Side-chain swaps in a minibinder against a Dokdonella blue copper protein

The starting design was a 77-residue minibinder that rested its second and third helices against a surface made mostly of loops on the target, a blue (type 1) copper domain-containing protein from Dokdonella. All structures and binding outcomes here were computed, and nothing was measured.

Target sequence: MKTRIALLAASLLAPACVWAANHNVTVGGSAGNVFTPSSLDVQVGDTVTFSNAGGFHNVASTNQDPGAGFTFRCAVDCTSDNAGSNASWTAVITIPASAGHADIPYLCEVHGQQMSGVLRVTNPVSLQSFSID

Starting design: SEELDRMIEIFEKYQDEFEEVVTNEKEKQIFEDLIDMMLYYKREAPKGMSEKEIELLSKEFSEQLTKMIKIYLEKKA

Modelled complex:
């Protein structure tokens, strides 16, 4: 009677899961009243880290459709009361599923459209929802 | 707020004197932050700023105005 426990040596290198990416945006600093970079391609689940490098700034989304998108207003934190701060603040947003398929424009409310950027949000294509008639 | 309005009046009254003593990037940033905060308040307060927004702005303005006054006094002949 052969008692062989076949332990399948599962590969220690399982297929890599796609991790959420983090994107860094520098707010102000020596570049002036700008976001660096001012345009980002992001996916649902990614994070965006805004770091104030100098000047009196906030970061506020300007999209008009809160039901289809995602809004934020950040400086020291991401509350609706953030008019701005000249501290070396760092604020992190996470791209929610509700933001998918949207470009999310944002700006510094202190400096207006001259200091603006955009998040271009995408979703992965789901094969369960894909069909050809 | 009365406190923020009073501080802005002080800054405006001596704005030229403050600007004249700015000689480096750190001091320039302090002066420009005061300008930016003042203009933001004047623009947004009539539209309705929350009490918490005004309180946070008052704190930031006070800190920067104090720095600017110290710079002026240290450089004044």
């Amino acid at each position: 009677m052969k008692t062989r426990i076949a332990l399948l040596a599962a590969s220690l290198l399982a297929p890599a899961c796609v991790w959420a990416a983090n994107h860094n945006v520098t707010v102000g600093g020596s570049a002036g009243n700008v976001f660096t970079p001012s345009s980002l391609d992001v996916q649902v689940g990614d994070t965006v880290t805004f770091s104030n490098a100098g000047g009196f700034h906030n970061v506020a989304s300007t999209n008009q459709d809160p039901g289809a998108g995602f809004t934020f207003r950040c400086a020291v934190d991401c509350t609706s009361d953030n008019a701005g701060s000249n501290a070396s603040w760092t604020a992190v947003i996470t791209i929610p599923a509700s933001a998918g398929h949207a470009d999310i424009p944002y700006l510094c409310e202190v400096h207006g459209q001259q200091m603006s950027g955009v998040l271009r949000v995408t979703n992965p294509v789901s094969l369960q929802s894909f069909s050809i008639d | 707020s009365e406190e923020l309005d009073r501080m802005i009046e002080i800054f405006e009254k001596y704005q030229d004197e403050f600007e004249e003593v700015v000689t480096n990037e750190k001091e320039k940033q302090i002066f420009e932050d005061l300008i930016d905060m003042m203009l933001y308040y004047k623009r947004e307060a009539p539209k309705g700023m929350s009490e918490k927004e005004i309180e946070l702005l008052s704190k930031e303005f006070s800190e920067q105005l104090t720095k600017m006054i110290k710079i002026y006094l240290e450089k004044k002949a």

From binder helix 2, Gln29, Asp33 and Met37 lay against the target's Gly55 and Phe56, while Asp36, Tyr40 and Arg43 met its stretch from Glu109 to His111. Binder Ser50, in a loop, and Lys52, in helix 3, touched target Asp81. Further along helix 3, Glu53 paired with target Arg73, Leu57 rested on target Phe56, and Glu60 and Gln64 hydrogen-bonded to target Ser85 and Asn86, respectively.

1. Phenylalanine in place of binder Tyr40 performed about the same as the start in silico. The ring still lay against target Ala83, Glu109 and Val110, but without a hydroxyl it lost the hydrogen bond to Arg73. That bond apparently brought little net benefit. The starting design remained the running best.

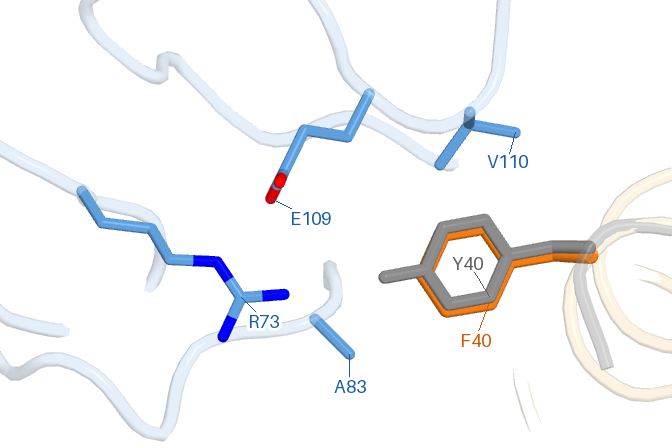
Phenylalanine (new side chain, orange) in place of Tyr40 (old side chain, gray), with target Arg73, Ala83, Glu109 and Val110 in blue. Here and below, any dashes link polar atoms that lie close in one sampled model; the text follows the consensus of the predictions, so the two can differ.

2. Lysine in place of Glu53 was expected to reduce affinity sharply. The glutamate had formed a salt bridge with target Arg73 and touched Asp81, whereas the variant could not be placed reliably. Setting a positive charge opposite the arginine probably turned attraction into repulsion.

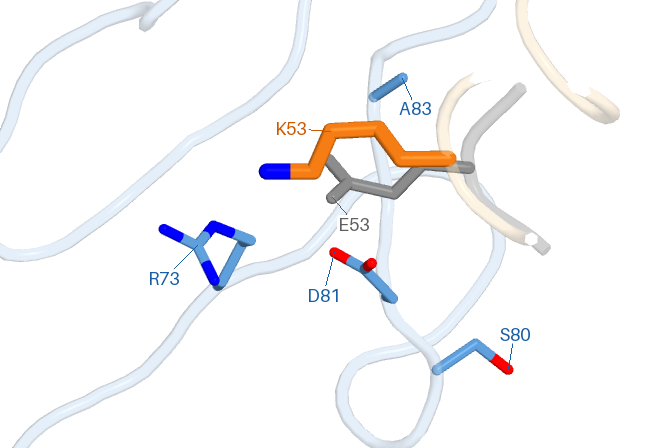
Lysine in place of Glu53, with target Arg73, Ser80, Asp81 and Ala83.

3. With tyrosine in place of Asp33, the design underperformed badly in silico. The aspartate had fitted against target Gly55 and Phe56, hydrogen-bonding to the Phe56 backbone and to Asn86. No dependable binding arrangement emerged for tyrosine, whose ring may have been too large for this spot.

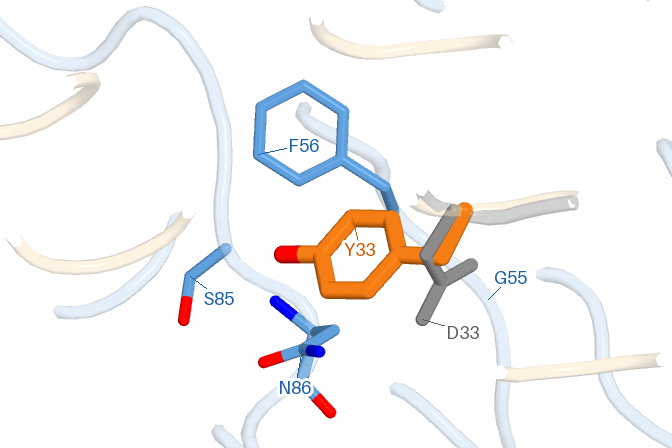
Tyrosine in place of Asp33, overlaid on the earlier pose, with target Gly55, Phe56, Ser85 and Asn86.

4. Valine in place of Asp33 was expected to enhance affinity, and this variant became the running best. Valine gave up both hydrogen bonds but nestled against target Gly55, Phe56 and Asn86. Binder Met37 and Glu60 also gained contacts with target Asn86, and binder Tyr40 with target Phe56. A compact nonpolar side chain seemingly let the helices settle more snugly.

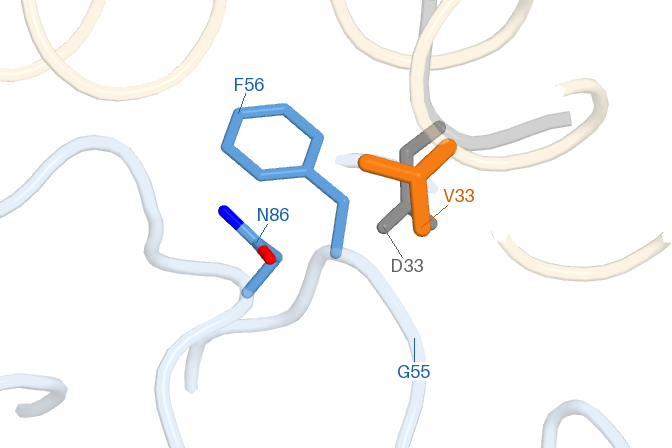
Valine in place of Asp33, with target Gly55, Phe56 and Asn86.

5. Threonine in place of Ser50 outperformed the running best in silico and was carried forward. Both residues hydrogen-bonded to target Asp81, so the contacts did not explain the gain. The branched side chain may have steadied the binder's loop.

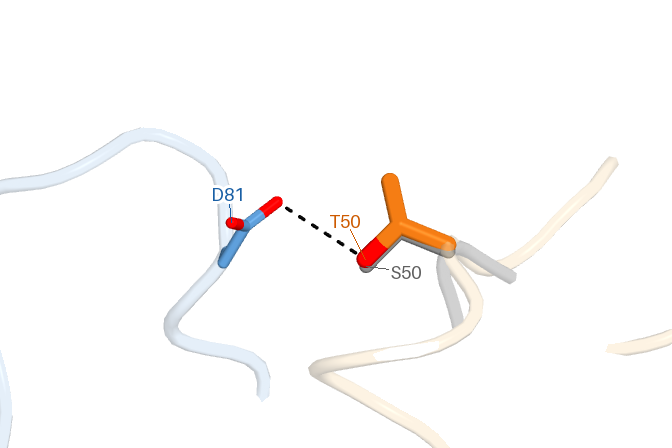
Threonine in place of Ser50, beside target Asp81.

6. This step put glutamine in place of Glu53, and it underperformed by a wide margin in silico. Glutamate had bridged to target Arg73 and touched Asp81 and Ala83, but the variant's position was uncertain. Since glutamine is similar in size and neutral, the negative charge appeared to be what mattered.

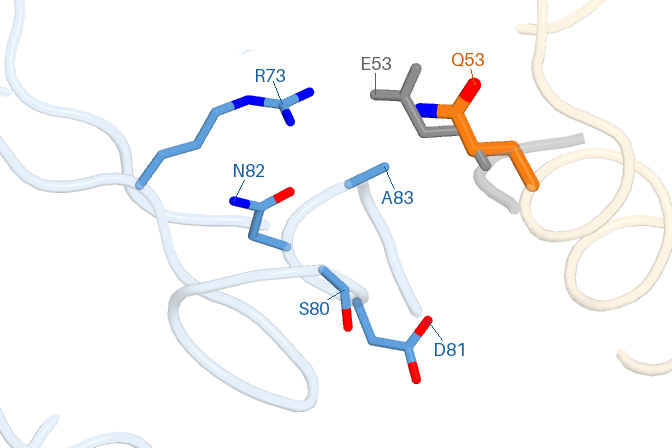
Glutamine in place of Glu53, with target Arg73 and Ser80 through Ala83.

7. Tryptophan in place of Glu60 was expected to reduce affinity greatly. The glutamate had hydrogen-bonded to target Ser85 and Asn86, including the latter's backbone, and its replacement yielded no trustworthy complex. A bulky indole probably could not reproduce the carboxylate's hold on this polar loop.

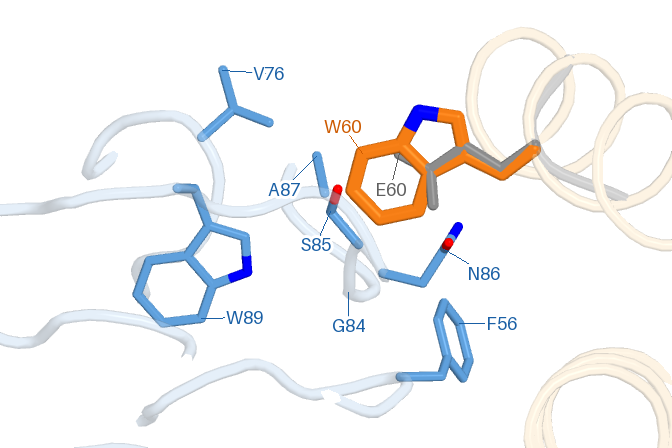
Tryptophan in place of Glu60, overlaid on the earlier pose, with target residues including Ser85, Asn86 and Trp89.

8. Histidine in place of Asp36 severely underperformed in silico. Aspartate had touched target Phe56 and hydrogen-bonded to His111, while the variant found no convincing placement. The target histidine likely suited a small acidic partner better than a second imidazole ring.

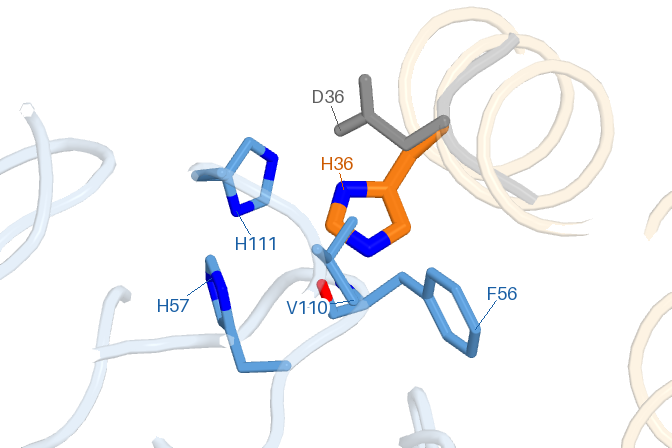
Histidine in place of Asp36, overlaid on the earlier pose, with target Phe56, His57, Val110 and His111.

9. Putting histidine in place of Glu53 was expected to reduce affinity steeply. Histidine kept the contact with target Ala83 but lost Asp81 and the Arg73 salt bridge. Binder Val33 also parted from target Phe56, and binder Gln64 from target Asn86. As with lysine and glutamine, the missing negative charge was the likely cause.

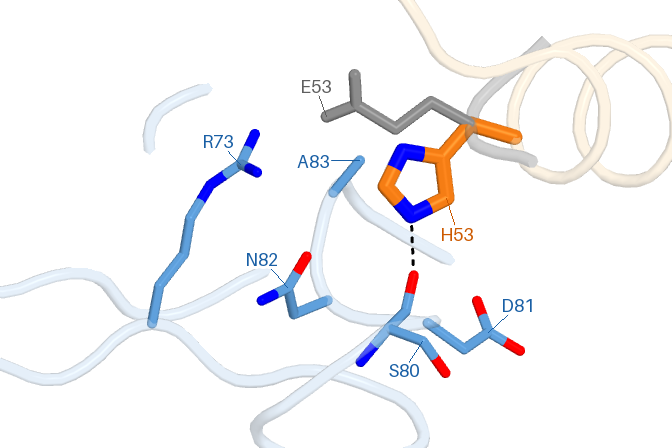
Histidine in place of Glu53, with target Arg73 and Ser80 through Ala83.

10. Arginine in place of Leu56 far outperformed the running best in silico and was kept. From helix 3, leucine had only grazed target Val76 and Gly84. Arginine lay against Val76 and Asp81 and formed a salt bridge with the latter, and binder Glu60 added contact with target Asn86. The new charge pair apparently outweighed losses elsewhere: binder Val33 left target Phe56, and binder Tyr40 lost both its contact with target Ala83 and its hydrogen bond to Arg73.

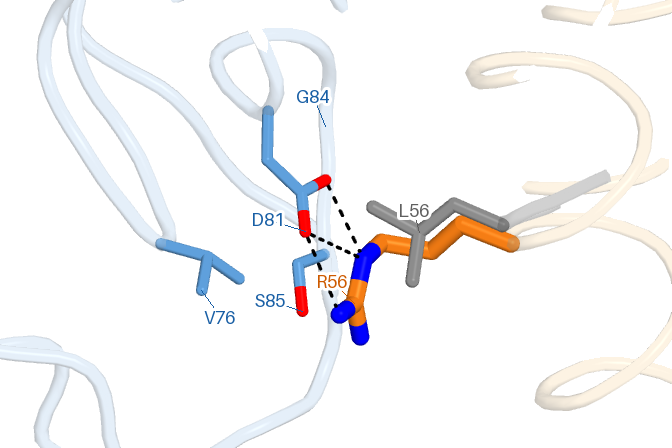
Arginine in place of Leu56, with target Val76, Asp81, Gly84 and Ser85.

11. With glutamine in place of Val33, the design underperformed heavily in silico. Glutamine still touched target Gly55 and traded valine's packing against Asn86 for a hydrogen bond. Together with the aspartate and tyrosine results, this suggested that a small nonpolar shape counted for more here than hydrogen bonding.

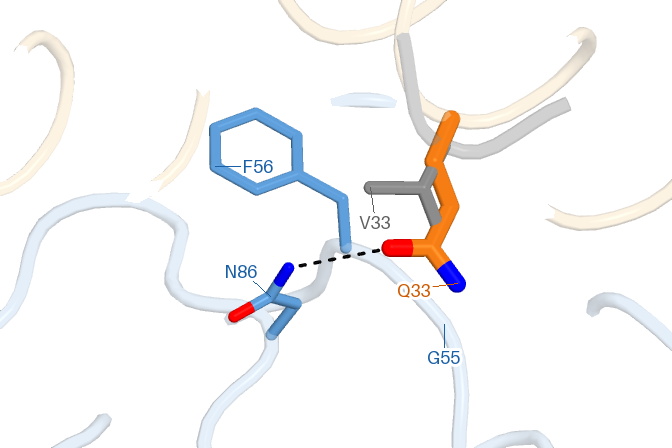
Glutamine in place of Val33, with target Gly55, Phe56 and Asn86.

12. Isoleucine in place of Arg43 was expected to reduce affinity by a large amount. Arginine had hydrogen-bonded to the backbone of target Glu109 and Val110, whereas the shorter, nonpolar isoleucine made no lasting contact. Gains elsewhere, including hydrogen bonds from binder Arg56 to target Gly84 and Ser85, seemingly could not compensate.

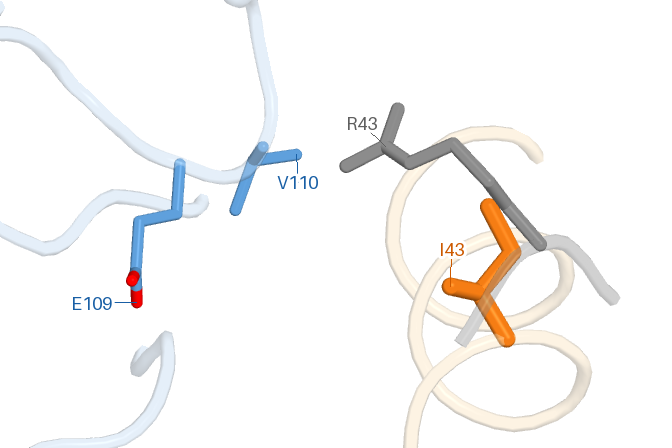
Isoleucine in place of Arg43, with target Glu109 and Val110.

13. Phenylalanine in place of Tyr40, the same swap as in step 1, outperformed the running best in silico and was retained. Tyrosine by then touched only target Phe56 and Val110, and phenylalanine added Ala83 and Glu109. With the bond to target Arg73 gone since step 10, the hydroxyl had perhaps become a burden, and removing it may have let the ring fit more closely.

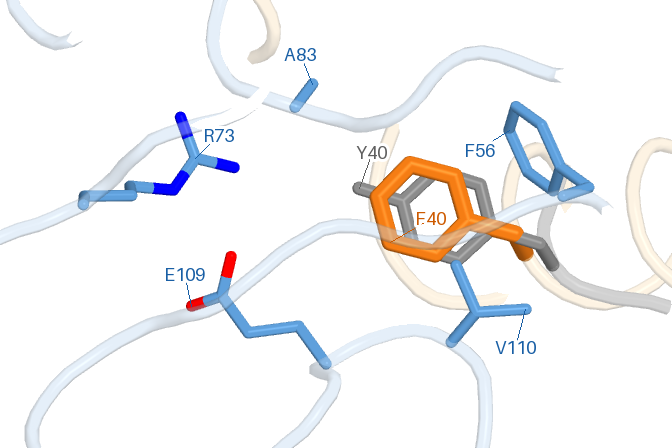
Phenylalanine in place of Tyr40, with target Phe56, Arg73, Ala83, Glu109 and Val110.

14. This step placed valine in place of Glu60 and was expected to reduce affinity drastically. Glutamate had hydrogen-bonded to target Ser85 and the Asn86 backbone, but the variant had no well-defined position on the target. Valine presumably lacked both the reach and the polarity for those bonds.

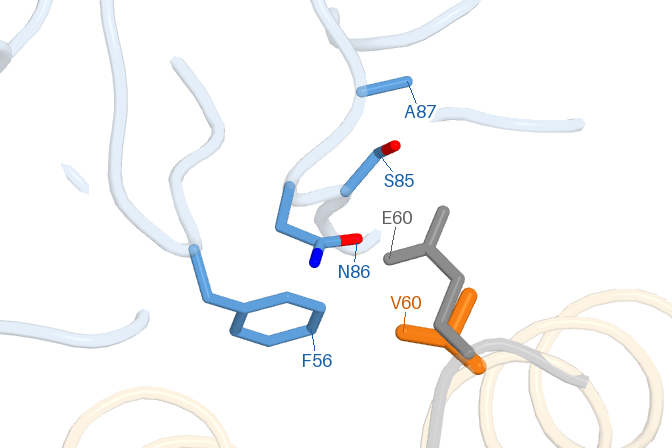
Valine in place of Glu60, with target Phe56, Ser85, Asn86 and Ala87.

15. Phenylalanine in place of Leu57 underperformed in silico. Either side chain rested against target Phe56, so the contacts left the decline unexplained. The larger, more rigid ring may have fitted less comfortably.

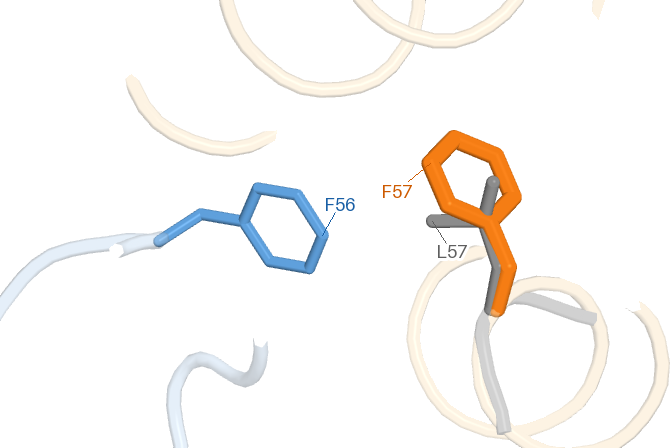
Phenylalanine in place of Leu57, beside target Phe56.

16. Aspartate in place of Glu60 strongly underperformed in silico. It kept the charge but merely brushed target Ser85 and Asn86, where glutamate had made hydrogen bonds, and binder Arg56 lost contact with target Val76. One methylene shorter, the acid probably could not reach its partners.

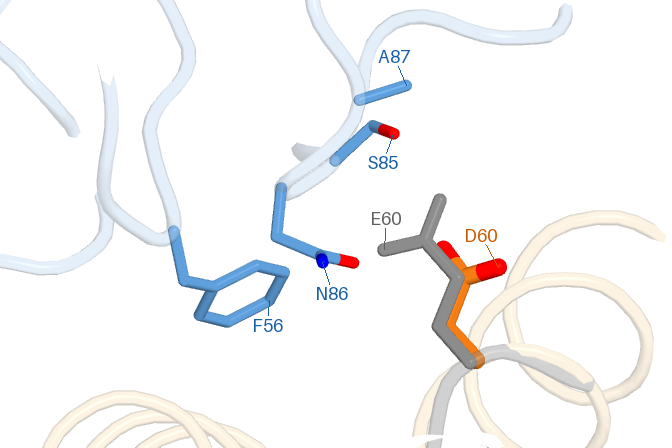
Aspartate in place of Glu60, with target Phe56, Ser85, Asn86 and Ala87.

The best design overall came from step 13 and carried valine in place of Asp33, phenylalanine in place of Tyr40, threonine in place of Ser50 and arginine in place of Leu56. It far outperformed the start in silico, and its interface was predicted with confidence.

Final design: SEELDRMIEIFEKYQDEFEEVVTNEKEKQIFEVLIDMMLFYKREAPKGMTEKEIERLSKEFSEQLTKMIKIYLEKKA

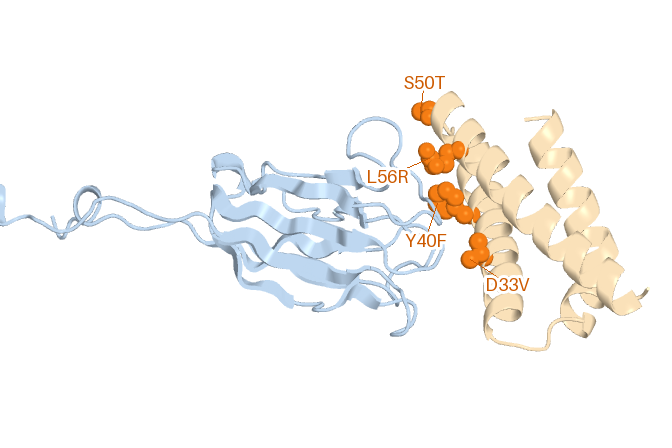
The whole final complex, with the target in pale blue, the binder in pale orange and the side chains that differ from the start as orange spheres.

Against this target, the predictions favored a nonpolar center flanked by well-matched polar contacts. At the center, binder Met37, Phe40 and Leu57 gathered around target Phe56, and a compact Val33 sat against target Gly55 and Asn86. Phenylalanine was preferred at position 40 only in the later design, where tyrosine had already lost its hydrogen bond. Around that center, the predictions favored an acid at binder position 53 for target Arg73, and arginine at 56 and threonine at 50 for target Asp81. They also favored glutamate's full length at 60 for target Ser85 and Asn86, aspartate at 36 for target His111, and arginine at 43 for the backbone of target Glu109 and Val110.

The binder changes to avoid, on these predictions, were removing or reversing the charge at 53, a shorter or nonpolar side chain at 60, a large or polar one at 33, histidine at 36, isoleucine at 43 and phenylalanine at 57.